The target is the ribosome maturation factor RimM from Gammaproteobacteria.

Target sequence: MTKPAEPHAREPEGRRVPIGRISGVFGVRGWVKVYSYTSPRVNIVQYSPWHVRQNGEEVIRQVMAGRAHGDGVVVALAGIDNRDAAETLIGAEIEVDRATLGPELGADAGGPAAQKEFFWVDLQGMEVRTRTGTSLGFVDQLFETGANDVMIVVGSERHLIPFLYGSVVEAIDGDLRVITVDWDTDF

Starting binder sequence: RSAYRRLRLPFDDDSTLEVEIAKYRHGGRERYVALITIVRNDGTIALQWAVLAPDEDALREYIEALRR

Predicted complex (target, then binder):
């Protein structure tokens, strides 16, 4: 008995990679604001389809259009035609199949996203100290998580410090350019 | 003893998953923060983002899911 030849190579079963999060709505035609994990951030619009995951559900959406806008990225998704529909997506995680990323992504890392560049520039170089006055170093970068930002503080060591104002971040002194944190290096 | 550590794991033939992890205390509980970077073989960054996790097991499962 001869097995018939397969007509083509089987498509790879891809793992999912998060590439961003829907953070808001833009306009009245159903565009969404997106916090992108790509570098540069606008590159998120180059990947399609998006697996939009929310509340244990997943819906596949084609990216129809997108661009940098102000301090963010705005995107039109297939089937999302009005503000009410777009609002239902706020908080959703955006994933793609790993194959969609492809090895052909350029090596150009580009500059920081405009939105985070302004905020990051304001905080860059501020010294971060513990409550006892010990310097942990200086703010290098910030990242959003959908909840709280995370400061990357670089001194003799690197520290990943959640920006939890009123808790971890106790004070910001703009005149001295010092951030005081409740941070235990011998935790 | 150190709250900070770094992992480098294969991601695929063309990239590496780099994870920096720190512990911190919030509300009397031990919490976790990670910076996750997908680095191409030429050293450039394809993706980079941070996550907060309630415990080490949640963070470990998250990282494992990225590699599946």
């Amino acid at each position: 008995m001869t097995k018939p030849a397969e007509p083509h190579a089987r498509e790879p079963e891809g793992r999912r990679v998060p590439i961003g999060r829907i953070s808001g709505v833009f306009g009245v035609r159903g565009w969404v604001k997106v916090y992108s994990y790509t570098s540069p951030r606008v590159n998120i619009v180059q990947y399609s389809p998006w697996h939009v995951r929310q509340n244990g559900e997943e819906v596949i959406r084609q990216v129809m259009a997108g661009r940098a806008h102000g301090d963010g990225v705005v995107v039109a998704l297939a089937g999302i035609d009005n503000r009410d529909a777009a609002e239902t997506l706020i908080g959703a995680e955006i994933e793609v199949d790993r194959a969609t990323l492809g090895p052909e992504l350029g090596a150009d890392a580009g500059g920081p996203a405009a939105q985070k560049e302004f905020f990051w520039v304001d905080l860059q170089g501020m010294e971060v100290r513990t409550r006892t006055g010990t310097s942990l170093g200086f703010v290098d970068q910030l990242f959003e998580t959908g909840a709280n930002d995370v400061m990357i503080v670089v001194g003799s060591e690197r520290h990943l410090i959640p920006f939890l104002y009123g808790s971890v971040v106790e004070a910001i002194d703009g005149d001295l350019r010092v951030i005081t944190v409740d941070w235990d290096t011998d935790f | 003893r150190s709250a900070y550590r770094r992992l480098r794991l294969p991601f695929d033939d063309d990239s590496t998953l780099e994870v920096e992890i720190a512990k911190y205390r919030h509300g009397g509980r031990e919490r976790y923060v990670a910076l996750i970077t997908i680095v191409r073989n030429d050293g450039t960054i394809a993706l980079q983002w941070a996550v907060l996790a309630p415990d080490e097991d949640a963070l470990r499962e998250y990282i494992e899911a990225l590699r599946r």

None of these binders has been made or tested, so every structure and binding effect described here is a prediction.

## Candidate 1: Ala50Gly

The edit Ala50Gly, in the binder's fourth strand, is predicted to impair binding. In the starting design, which is the current lead, the alanine methyl group rests against target Phe143 and Val150. With glycine, the binder has no reliably modelled position on the target. Glycine removes a small hydrophobic contact and is also a poor strand former, and either could account for the loss.

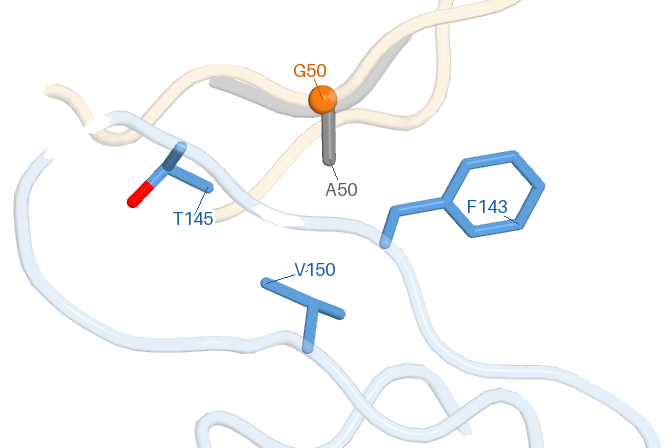
Ala50Gly is overlaid on the earlier design's pose near target Phe143, Thr145 and Val150, with the old side chain in gray, the new one in orange and target residues in blue. Dashes in these pictures mark polar contacts in a single prediction; the text goes by what most predictions agree on, which may be fewer bonds.

## Candidate 2: Tyr4Gln and Leu47Ile

With Tyr4Gln in the first strand and Leu47Ile in the fourth, predicted binding is weaker. In the current lead, Tyr4 lies against target Leu160, while Leu47 contacts target Ile19, Tyr37 and Thr38. The candidate cannot be placed with confidence, so its new contacts are unknown. Glutamine offers a leucine less hydrophobic surface than tyrosine does, and isoleucine branches closer to the backbone than leucine, but their effects cannot be separated here.

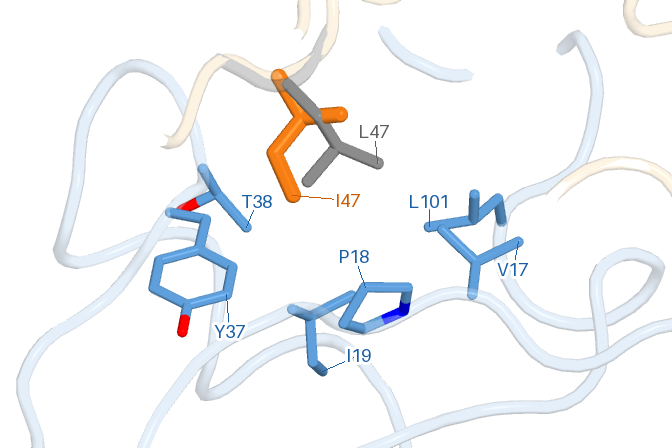
Leu47Ile is overlaid on the earlier design's pose near target Ile19, Tyr37 and Thr38.

## Candidate 3: Leu52Ser

Leu52Ser, in the fourth strand, leaves predicted affinity about the same. The leucine packs against target Thr145 and Pro162, whereas the small, polar serine only grazes target Thr145 and Ala147. Binder Val33 also loses target Leu160 and Pro162, and binder Glu30 loses target Phe187. A new contact between binder Ala22 and target Leu160 may compensate in part. The current lead is retained.

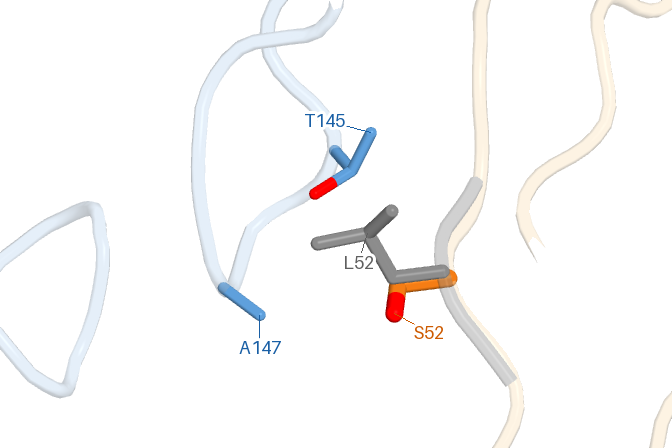
Leu52Ser is shown beside target Thr145 and Ala147, with the old binder overlaid on the new pose.

## Candidate 4: Leu47Ala

The edit Leu47Ala is predicted to be harmless, though it brings no gain. Alanine keeps none of the leucine's contacts with target Ile19, Tyr37 and Thr38. The binder shifts, and its Phe11 and Asp12 lose their hold on target Arg98, along with the hydrogen bond from Phe11 to target Arg15. That so much can go at little cost suggests this region contributes little. It also makes Tyr4Gln the likelier cause in candidate 2, although isoleucine could misfit where alanine does not.

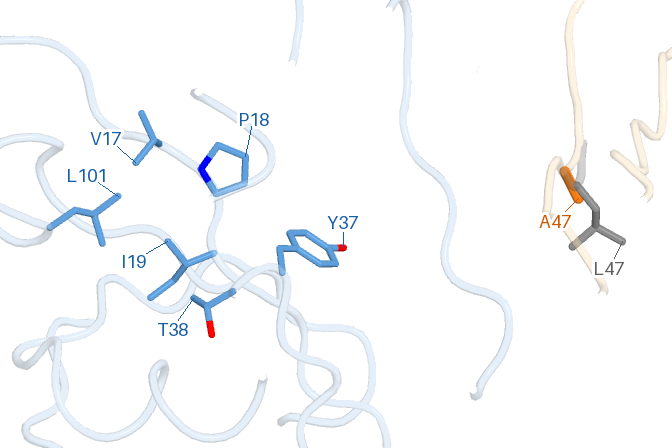
Leu47Ala is shown with target Pro18, Ile19, Tyr37 and Thr38.

## Candidate 5: Phe11Tyr

Predicted binding is essentially unchanged by Phe11Tyr in the first strand. The phenylalanine lies against target Arg15 and Arg98, and its backbone forms a hydrogen bond with Arg15. Tyrosine adds only a hydroxyl group, yet it has no persistent partner in the shifted complex. The salt bridge from binder Asp12 to target Arg98 disappears, as does the packing of binder Leu47 against target Ile19 and Tyr37. These contacts again appear dispensable.

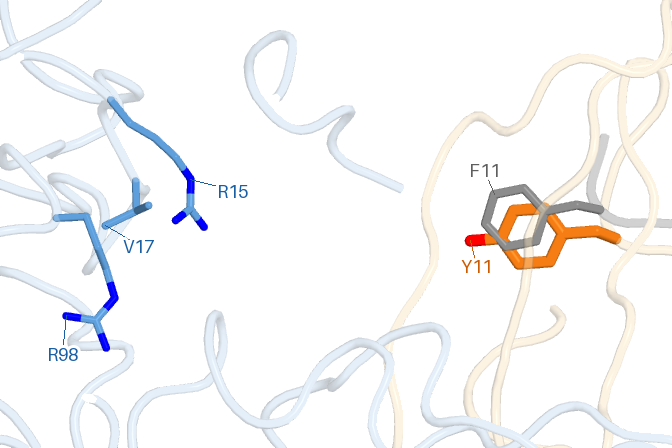
Phe11Tyr is shown with target Arg15, Val17 and Arg98.

## Candidate 6: Phe11Lys and Ile45Met

Combining Phe11Lys with the loop edit Ile45Met has a neutral predicted effect. Lysine gives up the phenylalanine's contacts with target Arg15 and Arg98, and methionine loses the isoleucine's faint contact with target Ser39. The binder moves, shedding the same Asp12 and Leu47 contacts as in candidate 5. A positive charge would be a poor partner for arginines, but tyrosine also disengages, so repulsion is not needed to explain the separation.

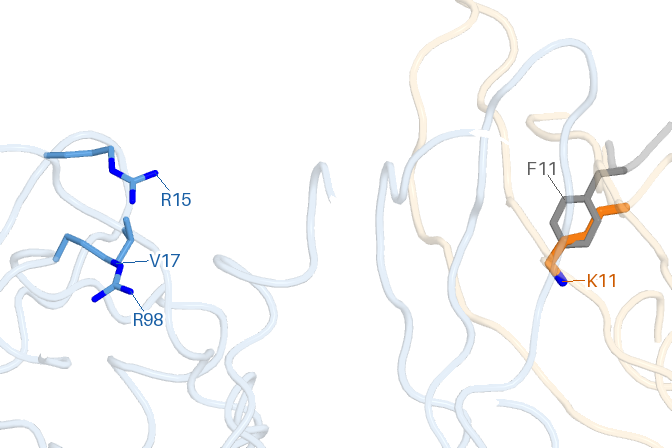
Phe11Lys is shown with target Arg15, Val17 and Arg98.

## Candidate 7: Leu66Tyr

Leu66Tyr, in the binder's helix, is predicted neither to improve nor to impair binding appreciably. The leucine sits against target Pro18. Aromatic rings often stack well on proline, but this tyrosine finds no lasting contact. The binder repositions, and its Phe11 and Asp12 let go of target Arg15 and Arg98. Edits at separate sites thus release the same contacts, which suggests that they are only loosely held.

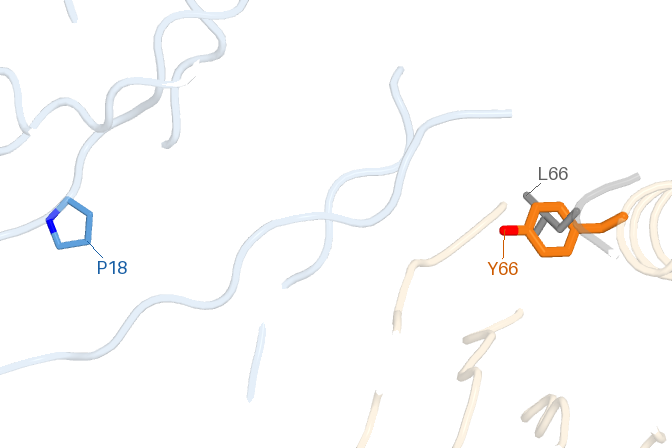
Leu66Tyr is shown with target Pro18.

## Candidate 8: Gln48Glu

With Gln48Glu in the fourth strand, predicted affinity stays roughly level. Glutamate is similar in shape to glutamine and preserves the packing against target Phe143, but the backbone hydrogen bond to target Tyr37 is lost. Binder Phe11 also loses its hydrogen bond to target Arg15, binder Asp12 its salt bridge to target Arg98, and binder Leu35 its contact with target Ile152. The added charge appears tolerated without being useful, and the starting design remains the current lead.

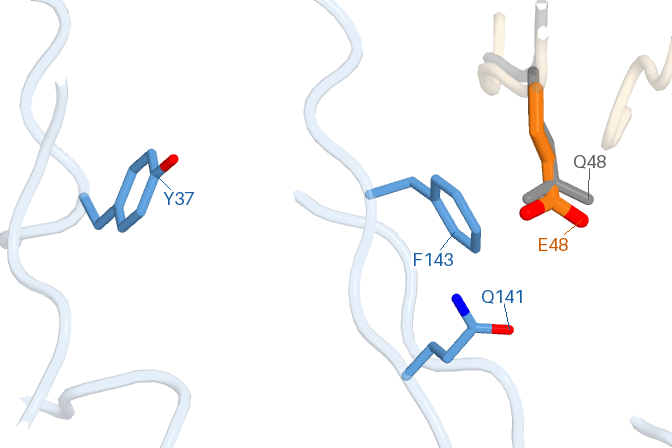
Gln48Glu is shown with target Tyr37, Gln141 and Phe143.

## Candidate 9: Ala3Asn

The edit Ala3Asn, in the binder's N-terminal loop, is predicted to improve binding. Alanine has no stable contact here. Asparagine packs against target Thr185 and Phe187 and forms a backbone-to-backbone hydrogen bond with Thr185. Binder Arg1 also engages, making a salt bridge with target Glu157 and a hydrogen bond to the backbone of target Arg158.

Because the new hydrogen bond at position 3 involves the main chain, asparagine may help by favoring a loop shape that fits the target's C-terminal tail. The gain comes despite the loss of hydrogen bonds from binder Phe11 and Arg67 to target Arg15. This candidate becomes the current lead.

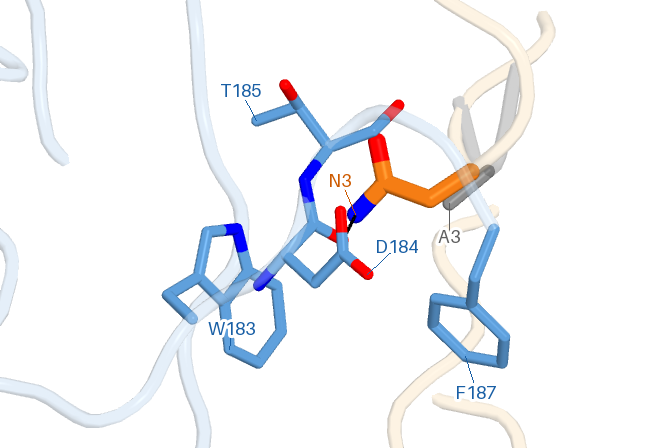
Ala3Asn is shown near target Trp183, Thr185 and Phe187, with the old binder overlaid on the new pose.

## Candidate 10: Tyr24Val

Predicted affinity falls sharply with Tyr24Val in the second strand. In the current lead, the tyrosine spans a hydrophobic surface formed by target Pro162, Leu164 and Trp183. With valine, no dependable binding arrangement emerges. Valine suits a strand and is hydrophobic, so the likely problem is its short reach and its lack of a broad aromatic face.

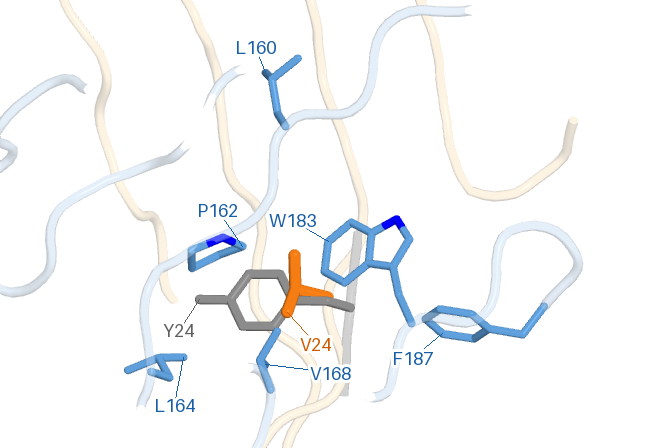
Tyr24Val is overlaid on the earlier design's pose near target Pro162, Leu164, Val168 and Trp183.

## Candidate 11: Val33Ala

For Val33Ala, in the third strand, the predicted effect is positive. Valine packs against target Val150, Leu160 and Pro162, while alanine only brushes Val150 and Leu160. The binder settles differently: its Ala22 now meets target Leu160 and Trp183, and its Asn3 gains a backbone hydrogen bond with target Phe187, although its Leu52 leaves target Pro162. Removing bulk may let the neighboring parts of the binder seat more closely. This candidate, carrying Ala3Asn and Val33Ala, is now the current lead.

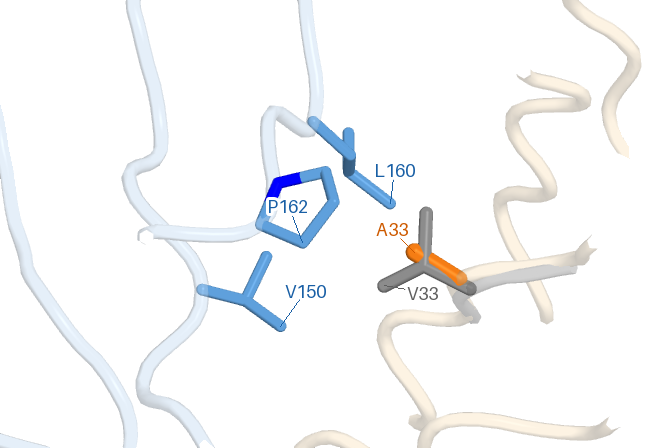
Val33Ala is shown with target Val150, Leu160 and Pro162.

## Candidate 12: Asn3Phe and His26Ser

Together, Asn3Phe and the second-strand edit His26Ser are predicted to be very harmful. Phenylalanine retains neither the packing nor the backbone hydrogen bonds that asparagine makes with target Thr185 and Phe187. Binder Arg1 also detaches from target Glu157 and Arg158. Serine keeps the histidine's hydrogen bond to target Ser167 but no longer packs against target Leu164. Release of the binder's N-terminus is a plausible main cause, though both edits remove contacts.

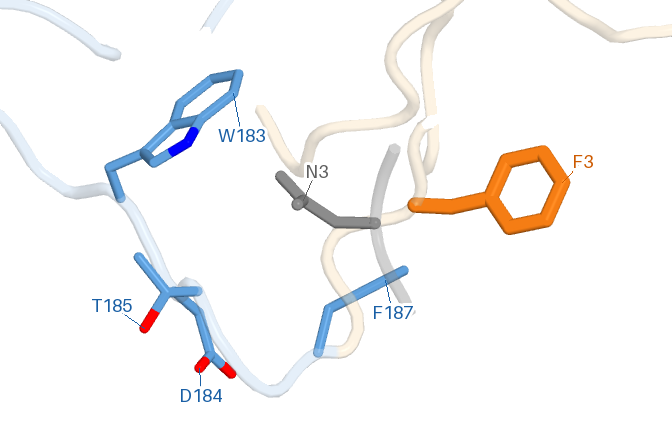
Asn3Phe is shown with target Trp183, Thr185 and Phe187.

## Candidate 13: Asn3Ala and His26Asp

With Asn3Ala and His26Asp, predicted binding is much weaker. Aspartate preserves the histidine's packing against target Leu164 and its hydrogen bond to target Ser167. Alanine, in contrast, loses target Thr185 and Phe187. As the binder shifts, its Arg1 parts from target Arg158, His159 and Thr185, while its Leu52 regains target Pro162. The pattern points to position 3, consistent with candidate 9: neither a small nor a large nonpolar residue seems to replace asparagine.

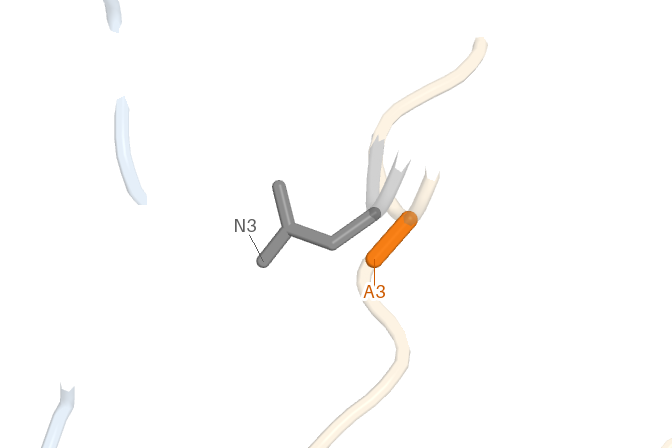
Asn3Ala is shown with the old binder overlaid on the new pose, with no target residue close enough to be drawn.

## Candidate 14: Arg5Tyr

Arg5Tyr, in the first strand, has a strongly negative predicted effect. Neither side chain makes sustained contact with the target, so direct interactions do not explain the result. The binder does shift, and its Arg1 loses target His159 and Thr185 while its Leu52 picks up target Pro162. The edit may disturb the nearby N-terminal loop indirectly, or it may remove a long-range attraction to this acidic part of the target.

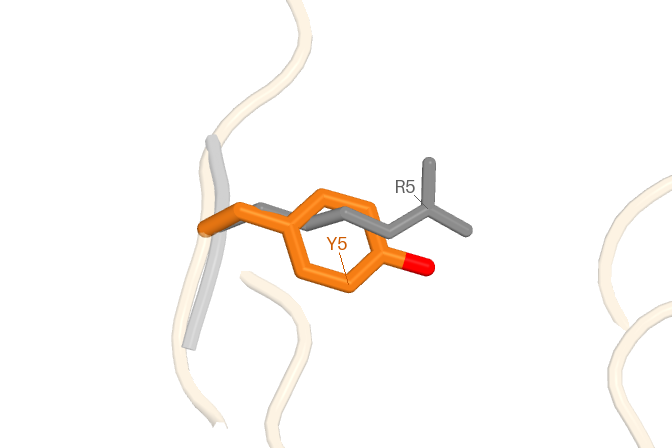
Arg5Tyr is shown with the old binder overlaid on the new pose, with no target residue near enough to appear.

## Candidate 15: His26Asp and Gly27Arg

Predicted affinity rises when His26Asp is paired with the loop edit Gly27Arg. Like histidine, aspartate packs against target Leu164 and forms a hydrogen bond with target Ser167. Arginine makes glancing contact with Ser167, where glycine has no steady partner. The binder adjusts its position, and its Leu52 returns to target Pro162, but that contact also returns in candidates 13 and 14. These modest changes do not clearly explain the gain, and neither edit can be credited alone. Both are carried into the current lead.

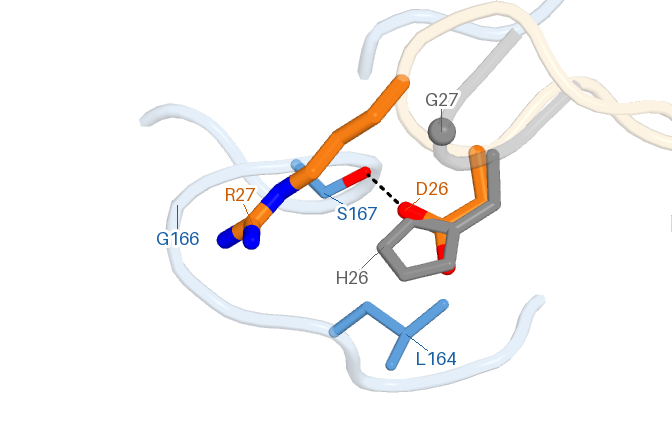
His26Asp and Gly27Arg are shown near target Leu164, Gly166 and Ser167, with the old binder overlaid on the new pose.

## Candidate 16: Leu47Met and Ala50Arg

The fourth-strand edits Leu47Met and Ala50Arg are together predicted to impair binding severely. In the current lead, Leu47 no longer has a regular target partner, while Ala50 still sits against target Phe143 and Val150. The candidate yields no trustworthy model of the complex. Ala50Arg is the likelier cause, since it puts a long, charged side chain where a methyl group meets a hydrophobic surface, but it is not examined alone.

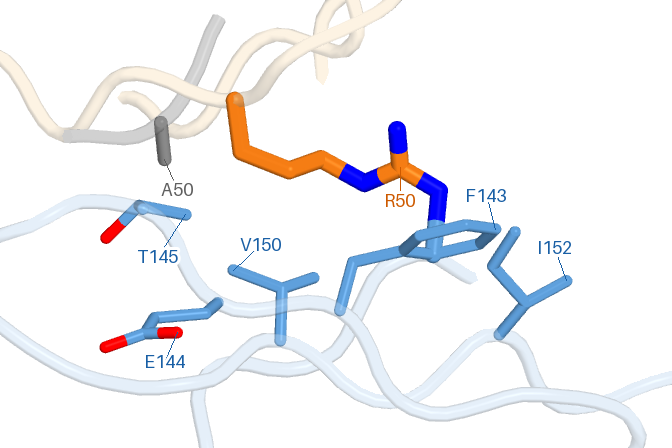
Ala50Arg is shown with target Phe143, Thr145, Val150 and Ile152.

## Final design and target preferences

The best design overall is candidate 15, which carries Ala3Asn, His26Asp, Gly27Arg and Val33Ala. Its predicted binding is much stronger than that of the starting design, and its interface is modelled with confidence.

Final binder sequence: RSNYRRLRLPFDDDSTLEVEIAKYRDRGRERYAALITIVRNDGTIALQWAVLAPDEDALREYIEALRR

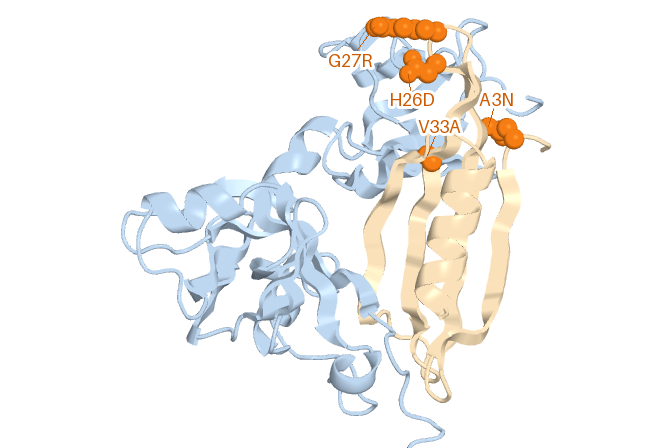
The final complex shows the target in pale blue and the binder in pale orange, with side chains that differ from the start as orange spheres.

The predictions favor a binder whose strands cover the hydrophobic face of the target's C-terminal region. A large aromatic residue is preferred at binder position 24, where tyrosine meets target Pro162, Leu164, Val168 and Trp183. Alanine suits binder position 50, against target Phe143 and Val150, and is favored over valine at position 33. Binder Ala22 and Leu35 add packing around target Leu160, and binder Leu52 covers target Pro162, although serine is tolerated there in the starting design.

Around this core, the predictions favor polar attachments. Asparagine at binder position 3 appears to hold the N-terminal backbone against target Thr185 and Phe187, supported by binder Ser2. Binder Arg1 pairs with target Glu157, and binder Glu20 with target Arg158. At binder position 26, histidine or aspartate can both pack against target Leu164 and bond to target Ser167, with aspartate favored in combination with binder Arg27.

Contacts with target Arg15, Pro18, Tyr37 and Arg98 appear expendable. The predictions disfavor shrinking binder Tyr24, replacing Asn3 with alanine or phenylalanine, exchanging Arg5 for tyrosine, and placing glycine, or probably a bulky charged residue, at binder position 50.